Biochemist: Which surface of the target, dUTP diphosphatase, does this minibinder cover?

The target sequence is MEVKFKKLSDKAVVPTKAHSSDAGFDLTATRVTSEVNECGQFVLVYHTDLAMEIPDGYVGLIFPRSSISKKSLYQTNAVAVIDSNYRGEIIVKYKNTTGDSIPAVYNLGDKFAQLIIMPYPAIEFVEAEELSESDRGEGGFGSTDKETNTENEAKDASTSVE

The starting binder is GKYNRTKKQLHEILERAIKEAVKEFNVLPDFSGEEQADILAVFFGPFAAKLNELSEEEIKEAMRAYVKRLAELKAQ

Here is the predicted structure of the unmutated complex.
């Protein structure tokens, strides 16, 4: 599948992946700015100088890289959703973590985030009063229901103290 | 506070003050002075409301001290 992209400056770097088996394409930082959001919070903005034409029926998802654990940053809108009709610059916004004396940030030229472009199904939500039973049922919800087990009622009674 | 600035106004003042300070103390040498000001303003952001007690000249002095401190920590 082809995805058209445009370089908005001569510093832009085409997204790359290190291995053919990787799902994510690395985004390269070309510029850093800052802004104040509508909630009055200061945010750091990493720029790619790239714009993309993601095909209809596909979505772009921007994830942090594992290296973010060594940075004083977290992605403010993780995971970022890039709709197929978006033609603006691909940017990623970060808030700082708390109180660090020296900022640990991505440098210009760093691969600071990763992009996955994937198809998504057309979905219609249909309300139902009941759902079909499954092998797993509701077993993961952590119910402390004491009386639904058929194995040992005396044991169940002793555990009903909770 | 003594001054009634919006967060956007504080951000602009902070960036200008830090931009001056990084000319003297190049804390983040991989970035331009303007980019250093953007980054450091974000990291100072949690404390920015306290600057409403200070004049713009006092903010310049406070930001110089902040950036100088960061340069000292980096040299360790």
């Amino acid at each position: 599948m082809e995805v058209k992209f445009k370089k908005l400056s001569d510093k832009a770097v085409v997204p790359t992946k290190a291995h053919s088996s990787d799902a994510g394409f690395d985004l390269t930082a070309t510029r850093v700015t800052s802004e104040v959001n509508e909630c009055g919070q200061f945010v750091l903005v990493y720029h790619t100088d790239l714009a993309m034409e993601i095909p209809d029926g596909y979505v772009g998802l921007i994830f942090p890289r594992s290296s973010i654990s060594k940075k004083s940053l977290y992605q403010t809108n993780a995971v970022a959703v890039i709709d197929s009709n978006y033609r603006g610059e691909i940017i990623v916004k970060y808030k700082n973590t708390t109180g660090d004396s020296i900022p640990a940030v991505y440098n210009l030229g760093d691969k600071f985030a990763q992009l996955i472009i994937m198809p998504y199904p057309a979905i219609e939500f249909v309300e139902a009063e009941e759902l079909s039973e499954s092998d797993r049922g509701e077993g993961g919800f952590g119910s402390t229901d004491k009386e639904t087990n058929t194995e040992n009622e005396a044991k169940d009674a002793s555990t009903s103290v909770e | 506070g003594k001054y009634n600035r919006t967060k956007k106004q504080l951000h602009e003042i902070l960036e200008r003050a830090i931009k001056e300070a990084v000319k003297e103390f190049n804390v983040l040498p991989d970035f331009s002075g303007e980019e250093q000001a953007d980054i450091l303003a974000v990291f100072f952001g949690p404390f920015a409301a306290k600057l409403n007690e200070l004049s713009e000249e006092e903010i310049k002095e406070a930001m110089r001290a902040y950036v100088k401190r960061l340069a000292e920590l980096k040299a360790q």

Structural biologist: It covers several strands and their neighboring loops, where the target's hydrophobic Phe42, Leu44, Pro103 and Val105 lie beside polar residues such as Ser34. Every structure and binding verdict here comes from computation, not experiment. Each mutant is compared with the parent sequence, meaning the best design so far.

Biochemist: What happens with His11→Leu and Gly45→Ile in the binder?

Structural biologist: Predicted affinity decreases sharply. His11, in helix 1, hydrogen-bonds to target Ser34 and rests against Glu35, Val36 and Phe42, while Gly45, in helix 2, grazes that same Phe42. The mutant cannot be placed reliably, so a lost hydrogen bond and added bulk are both only suspects.

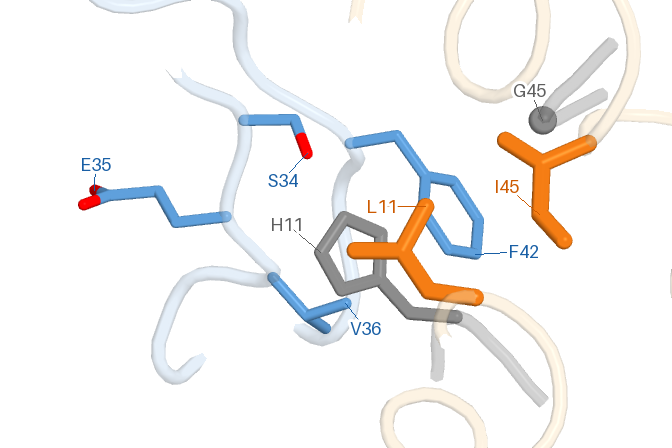
His11→Leu and Gly45→Ile near target Ser34, Glu35, Val36 and Phe42, with old side chains gray, new ones orange and target residues blue. In every panel, a dashed line is a polar contact in that particular model; a bond that most other predictions lack is treated as absent in the text.

Biochemist: And Asp30→Ala with Pro46→Ile?

Structural biologist: That pair is predicted to diminish binding greatly. Asp30, in a binder loop, hydrogen-bonds to target Asn107, and Pro46, in helix 2, brushes target Asn96. The new arrangement is uncertain, and neither swap can be blamed separately.

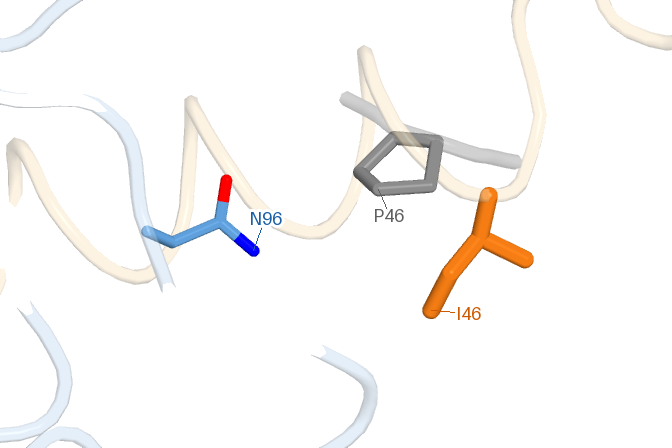
Pro46→Ile, laid onto the parent's pose, near target Asn96.

Biochemist: What about Phe31→His?

Structural biologist: It is far inferior by the score. The binder's loop residue Phe31 lies against target Val105, Asn107 and Leu108. Histidine's contacts are unresolved, but its smaller, more polar ring probably suits that largely greasy patch poorly.

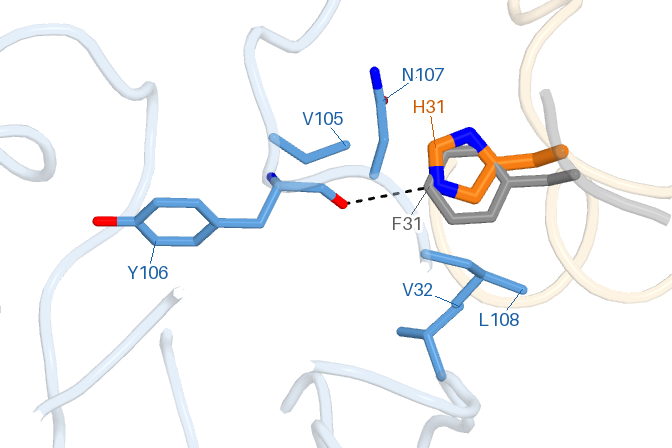
Phe31→His beside target Val105, Asn107 and Leu108.

Biochemist: How does Asp38→Asn fare?

Structural biologist: Predicted affinity is essentially unchanged, so the parent sequence stays. Either side chain at this helix 2 position meets target Thr33 and hydrogen-bonds to Ser34, suggesting that the negative charge is dispensable.

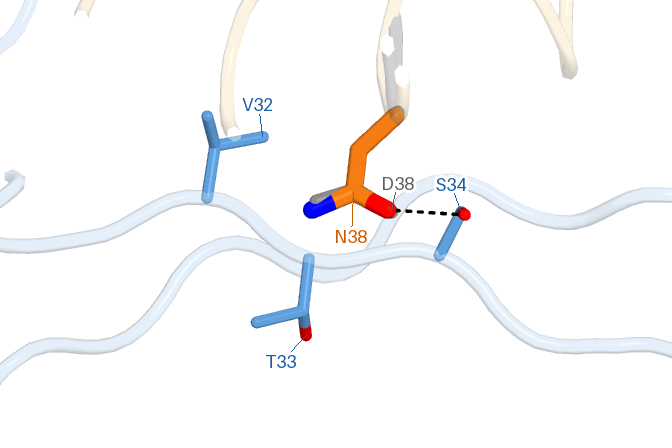
Asp38→Asn beside target Val32, Thr33 and Ser34.

Biochemist: And Ile39→Val with Phe43→Ile?

Structural biologist: This mutant underperforms in silico. From helix 2, Ile39 contacts target Val32, Leu44, Pro103 and Val105, while Phe43 spans target Ser72, Leu73, Asn96, Pro103 and Val105. Smaller side chains may underfill this area, though there is no dependable model to show it.

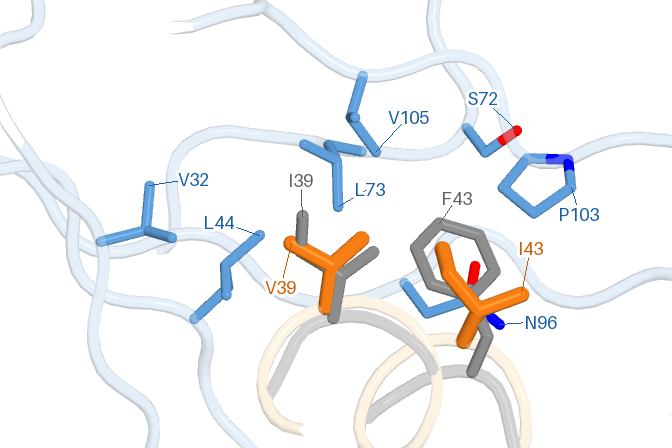
Ile39→Val and Phe43→Ile among target Val32, Leu44, Leu73, Pro103 and Val105.

Biochemist: What of Asp30→Tyr with Ile39→Trp?

Structural biologist: It is expected to be a much weaker binder, and its position on the target is unclear. Tryptophan may be too large for isoleucine's place by target Leu44 and Val105, or tyrosine may disturb the binder loop beside target Asn107.

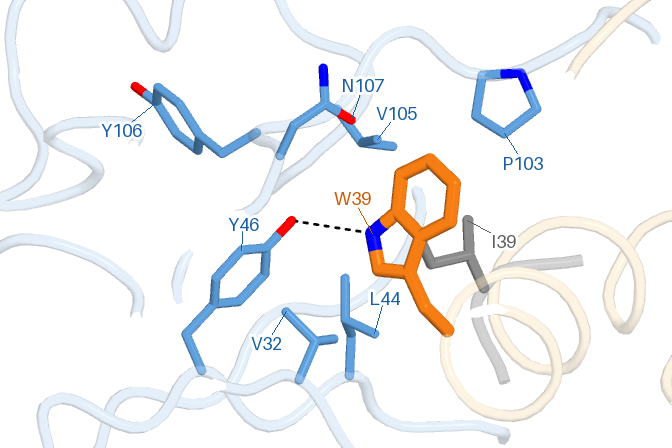
Ile39→Trp among target Val32, Leu44, Pro103 and Val105.

Biochemist: How about Phe31→Lys with Val42→Trp?

Structural biologist: Predicted affinity decreases. The binder's Val42, in helix 2, sits against target Phe42, Val43 and Leu44. Tryptophan could crowd that strand, while lysine puts a charge where a ring met target Val105 and Leu108. Without a trustworthy structure, both remain conjecture.

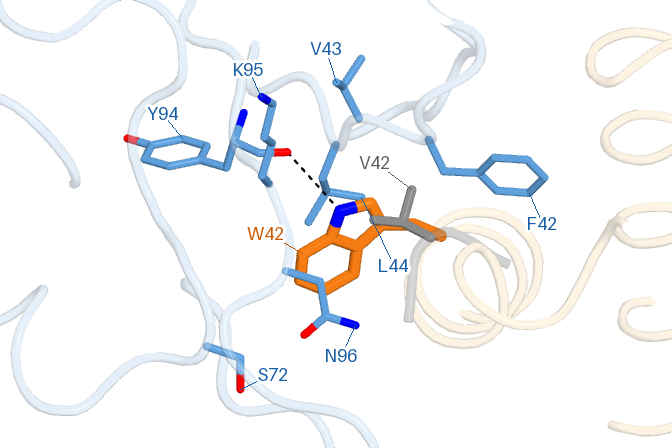
Val42→Trp near target Phe42, Val43, Leu44 and Asn96.

Biochemist: What does Asp38→Gln do?

Structural biologist: It is predicted to diminish binding severely, and no clear docking emerges. Glutamine may fail to reproduce the hydrogen bond to target Ser34, but the contacts don't explain so large a difference from asparagine.

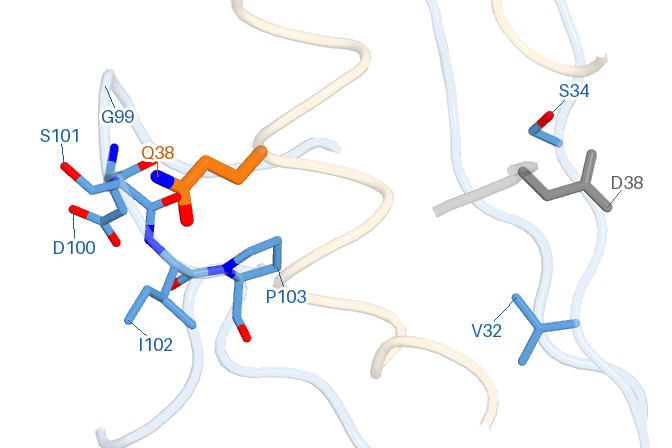
Asp38→Gln, laid onto the parent's pose, with target Val32, Ser34, Ile102 and Pro103.

Biochemist: And Leu40→Pro?

Structural biologist: The mutant underperforms badly in silico. Leu40 leans on target Pro103, and the replacement's contacts cannot be assigned. Proline lacks the backbone hydrogen that helices use, so it plausibly distorts helix 2, which carries much of the interface.

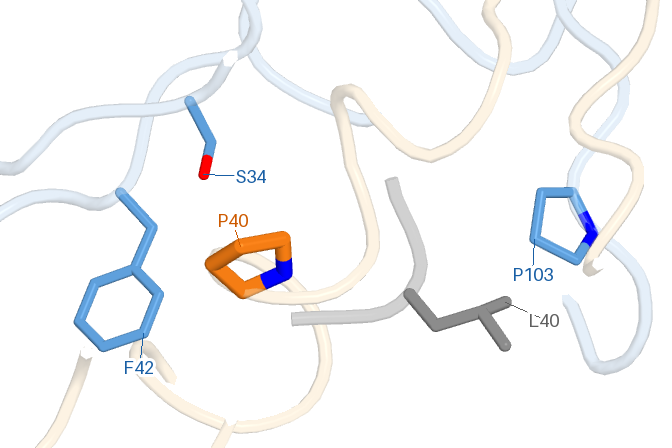
Leu40→Pro, laid onto the parent's pose, with target Ser34, Phe42 and Pro103.

Biochemist: What comes of Phe31→His with Ile39→Met?

Structural biologist: Predicted affinity decreases steeply, with no reliable placement. The histidine swap alone already causes a large drop, so this says little about how methionine fits against target Val32 and Leu44.

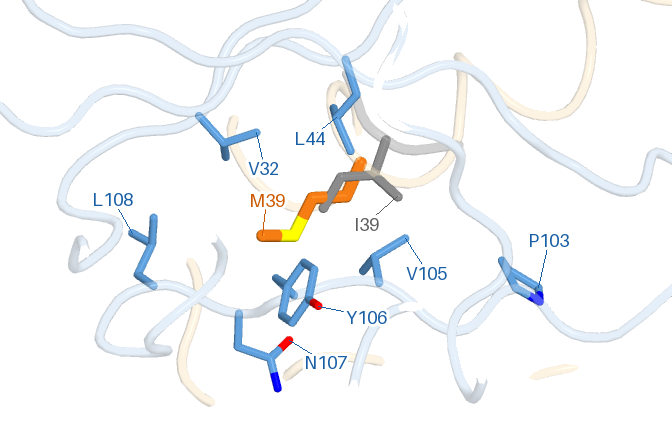
Ile39→Met among target Val32, Leu44, Pro103 and Val105.

Biochemist: And Lys7→His with Phe43→Ile?

Structural biologist: That is inferior by the score. In helix 1, His7 keeps lysine's contact with target Gly40 and adds a hydrogen bond to its backbone. Ile43, however, retains only target Pro103 of the ring's partners, and binder Asp30, Leu40 and Val42 also lose contacts. Both mutants carrying Ile43 fall behind, which points to the missing ring without isolating it.

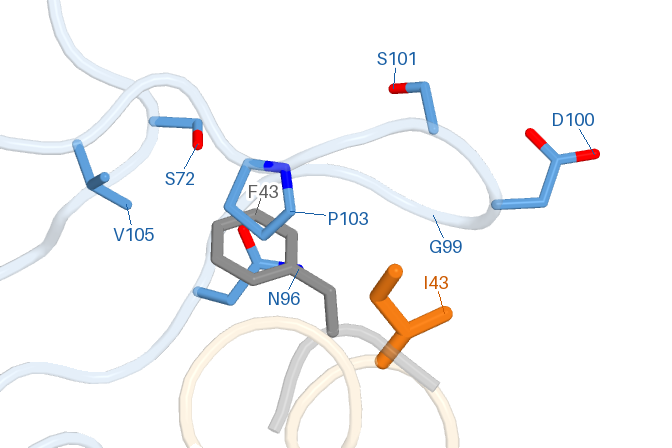
Phe43→Ile near target Ser72, Asn96, Pro103 and Val105.

Biochemist: What about Lys7→Glu with Asp38→Glu?

Structural biologist: It is about level by the score, so the starting design remains the parent sequence. Glu7 still meets target Gly40. Glu38 preserves aspartate's contacts with target Thr33 and Ser34 and adds a hydrogen bond to the Ser34 backbone. Since glutamate is as long as glutamine, length alone seems not to explain the Gln38 result.

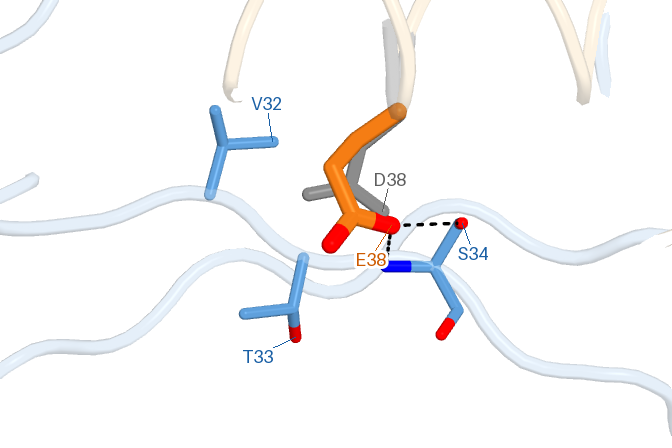
Asp38→Glu beside target Val32, Thr33 and Ser34.

Biochemist: How does Lys7→Ala fare?

Structural biologist: It is predicted to boost binding greatly, and this mutant becomes the parent sequence. Alanine still touches target Gly40. Elsewhere, binder Lys74 gains contact with target Ile102, while His11 and Asp30 ease away from target Glu35 and Asn107, respectively. A small, helix-favoring residue may sit against the glycine more easily than a long, flexible one, though the contacts hardly account for the size of the gain.

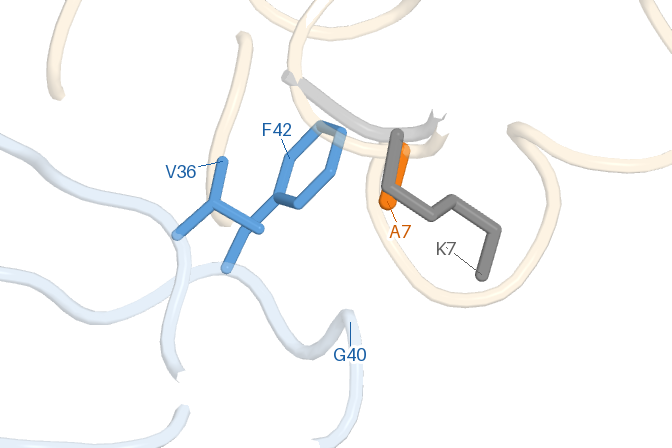
Lys7→Ala near target Val36, Gly40 and Phe42.

Biochemist: And Glu15→Lys with Phe47→Tyr?

Structural biologist: Predicted affinity increases, and both swaps carry forward. In helix 1, Glu15 hydrogen-bonds to target Ser34, which lysine merely skims. Neither ring at position 47, in helix 2, touches the target consistently here. Binder His11 regains target Glu35, but the contacts offer no clear explanation.

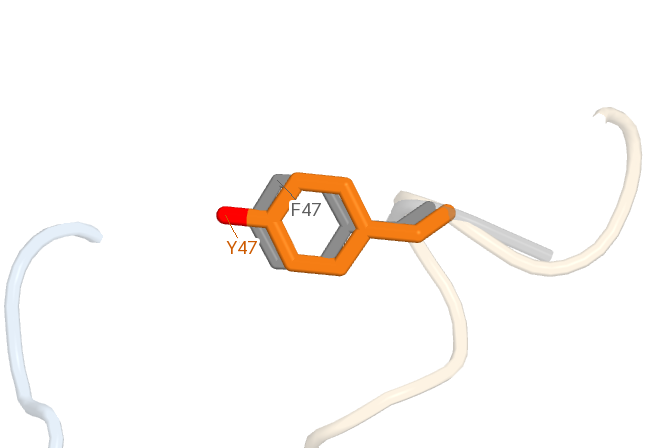
Phe47→Tyr, with no target residue close enough to draw.

Biochemist: What happens with Asp30→Gly and Leu70→Ile?

Structural biologist: The mutant outperforms the parent sequence in silico and replaces it. Asp30 by now only grazes target Asn107, and glycine is similarly marginal at target Leu108. In helix 3, Leu70 brushes target Ser101 and Ile102, whereas isoleucine settles against Pro103. Binder Ile39 loses that proline, and binder Glu35 trades packing against target Val32 for a hydrogen bond to its backbone. Closer hydrophobic contact or a more pliable loop could be responsible.

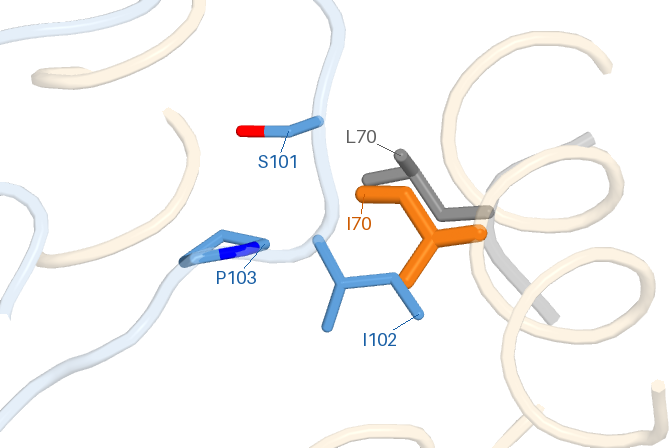
Leu70→Ile beside target Ser101, Ile102 and Pro103.

Biochemist: How about Lys8→Met with Lys15→Ala?

Structural biologist: This is expected to be a weaker binder, so neither swap stays. Lys8, in helix 1, lies along target Val36, which methionine scarcely reaches, and Ala15 gives up the faint contact with target Ser34. Binder His11 also loses target Glu35, and Asp38 loses a hydrogen bond it now makes to the target's Ser34 backbone. Together the swaps may loosen the fit along this strand.

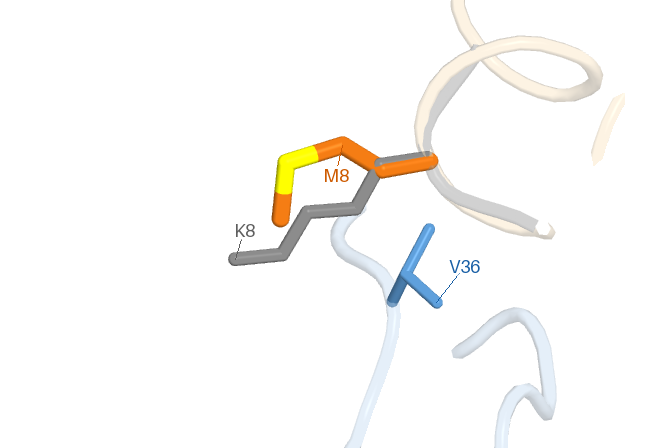
Lys8→Met beside target Val36.

Biochemist: And Gly45→Asp?

Structural biologist: Predicted affinity decreases, and the parent sequence stands. Where glycine hardly reaches target Phe42, aspartate contacts it and Gln41 and hydrogen-bonds to the Phe42 backbone. That phenylalanine gains binder Leu10 but loses binder Ala48. Partly burying a charge may cost more than the new contacts return.

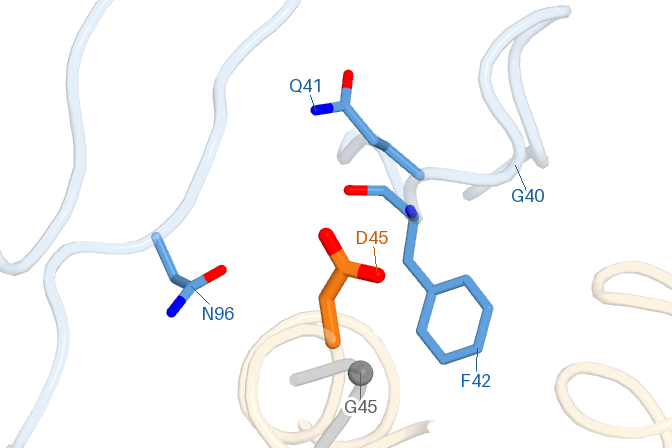
Gly45→Asp near target Gly40, Gln41, Phe42 and Asn96.

Biochemist: Which design ranks highest overall?

Structural biologist: The one carrying Lys7→Ala, Glu15→Lys, Asp30→Gly, Phe47→Tyr and Leu70→Ile. It is far superior to the start by the score, and its interface is confidently modelled, with Tyr47 now reaching target Gly99.

Its sequence is GKYNRTAKQLHEILKRAIKEAVKEFNVLPGFSGEEQADILAVFFGPYAAKLNELSEEEIKEAMRAYVKRIAELKAQ

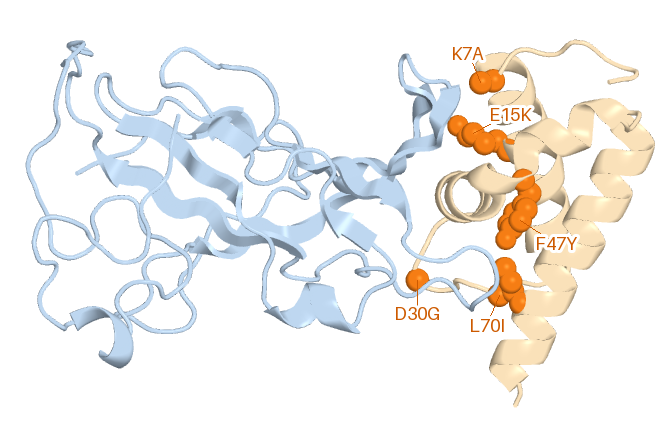
The whole final complex, with the target pale blue, the binder pale orange and side chains that differ from the start as orange spheres.

Biochemist: So what does this target want from a binder?

Structural biologist: The predictions favor a hydrophobic center: binder Phe31 and Phe43 around target Val105, with medium-sized, branched Ile39 and Val42 against target Leu44. Binder His11, Leu14 and Ala48 help cover target Phe42, while Leu40, Ile70, Leu73 and Lys74 line the target's Ile102 and Pro103. Target Ser34 takes hydrogen bonds with His11 and position 38, where aspartate or asparagine serves, as does glutamate alongside Glu7. The clearest single gain is a small alanine at position 7, facing target Gly40. The other retained swaps are supported only as pairs.

The predictions argue against histidine at binder position 31, glutamine at 38, proline at 40 and aspartate at 45. Less certainly, because those swaps come in pairs, they favor keeping Lys8, His11 and the Phe43 ring, and leaving positions 39 and 42 at their present size.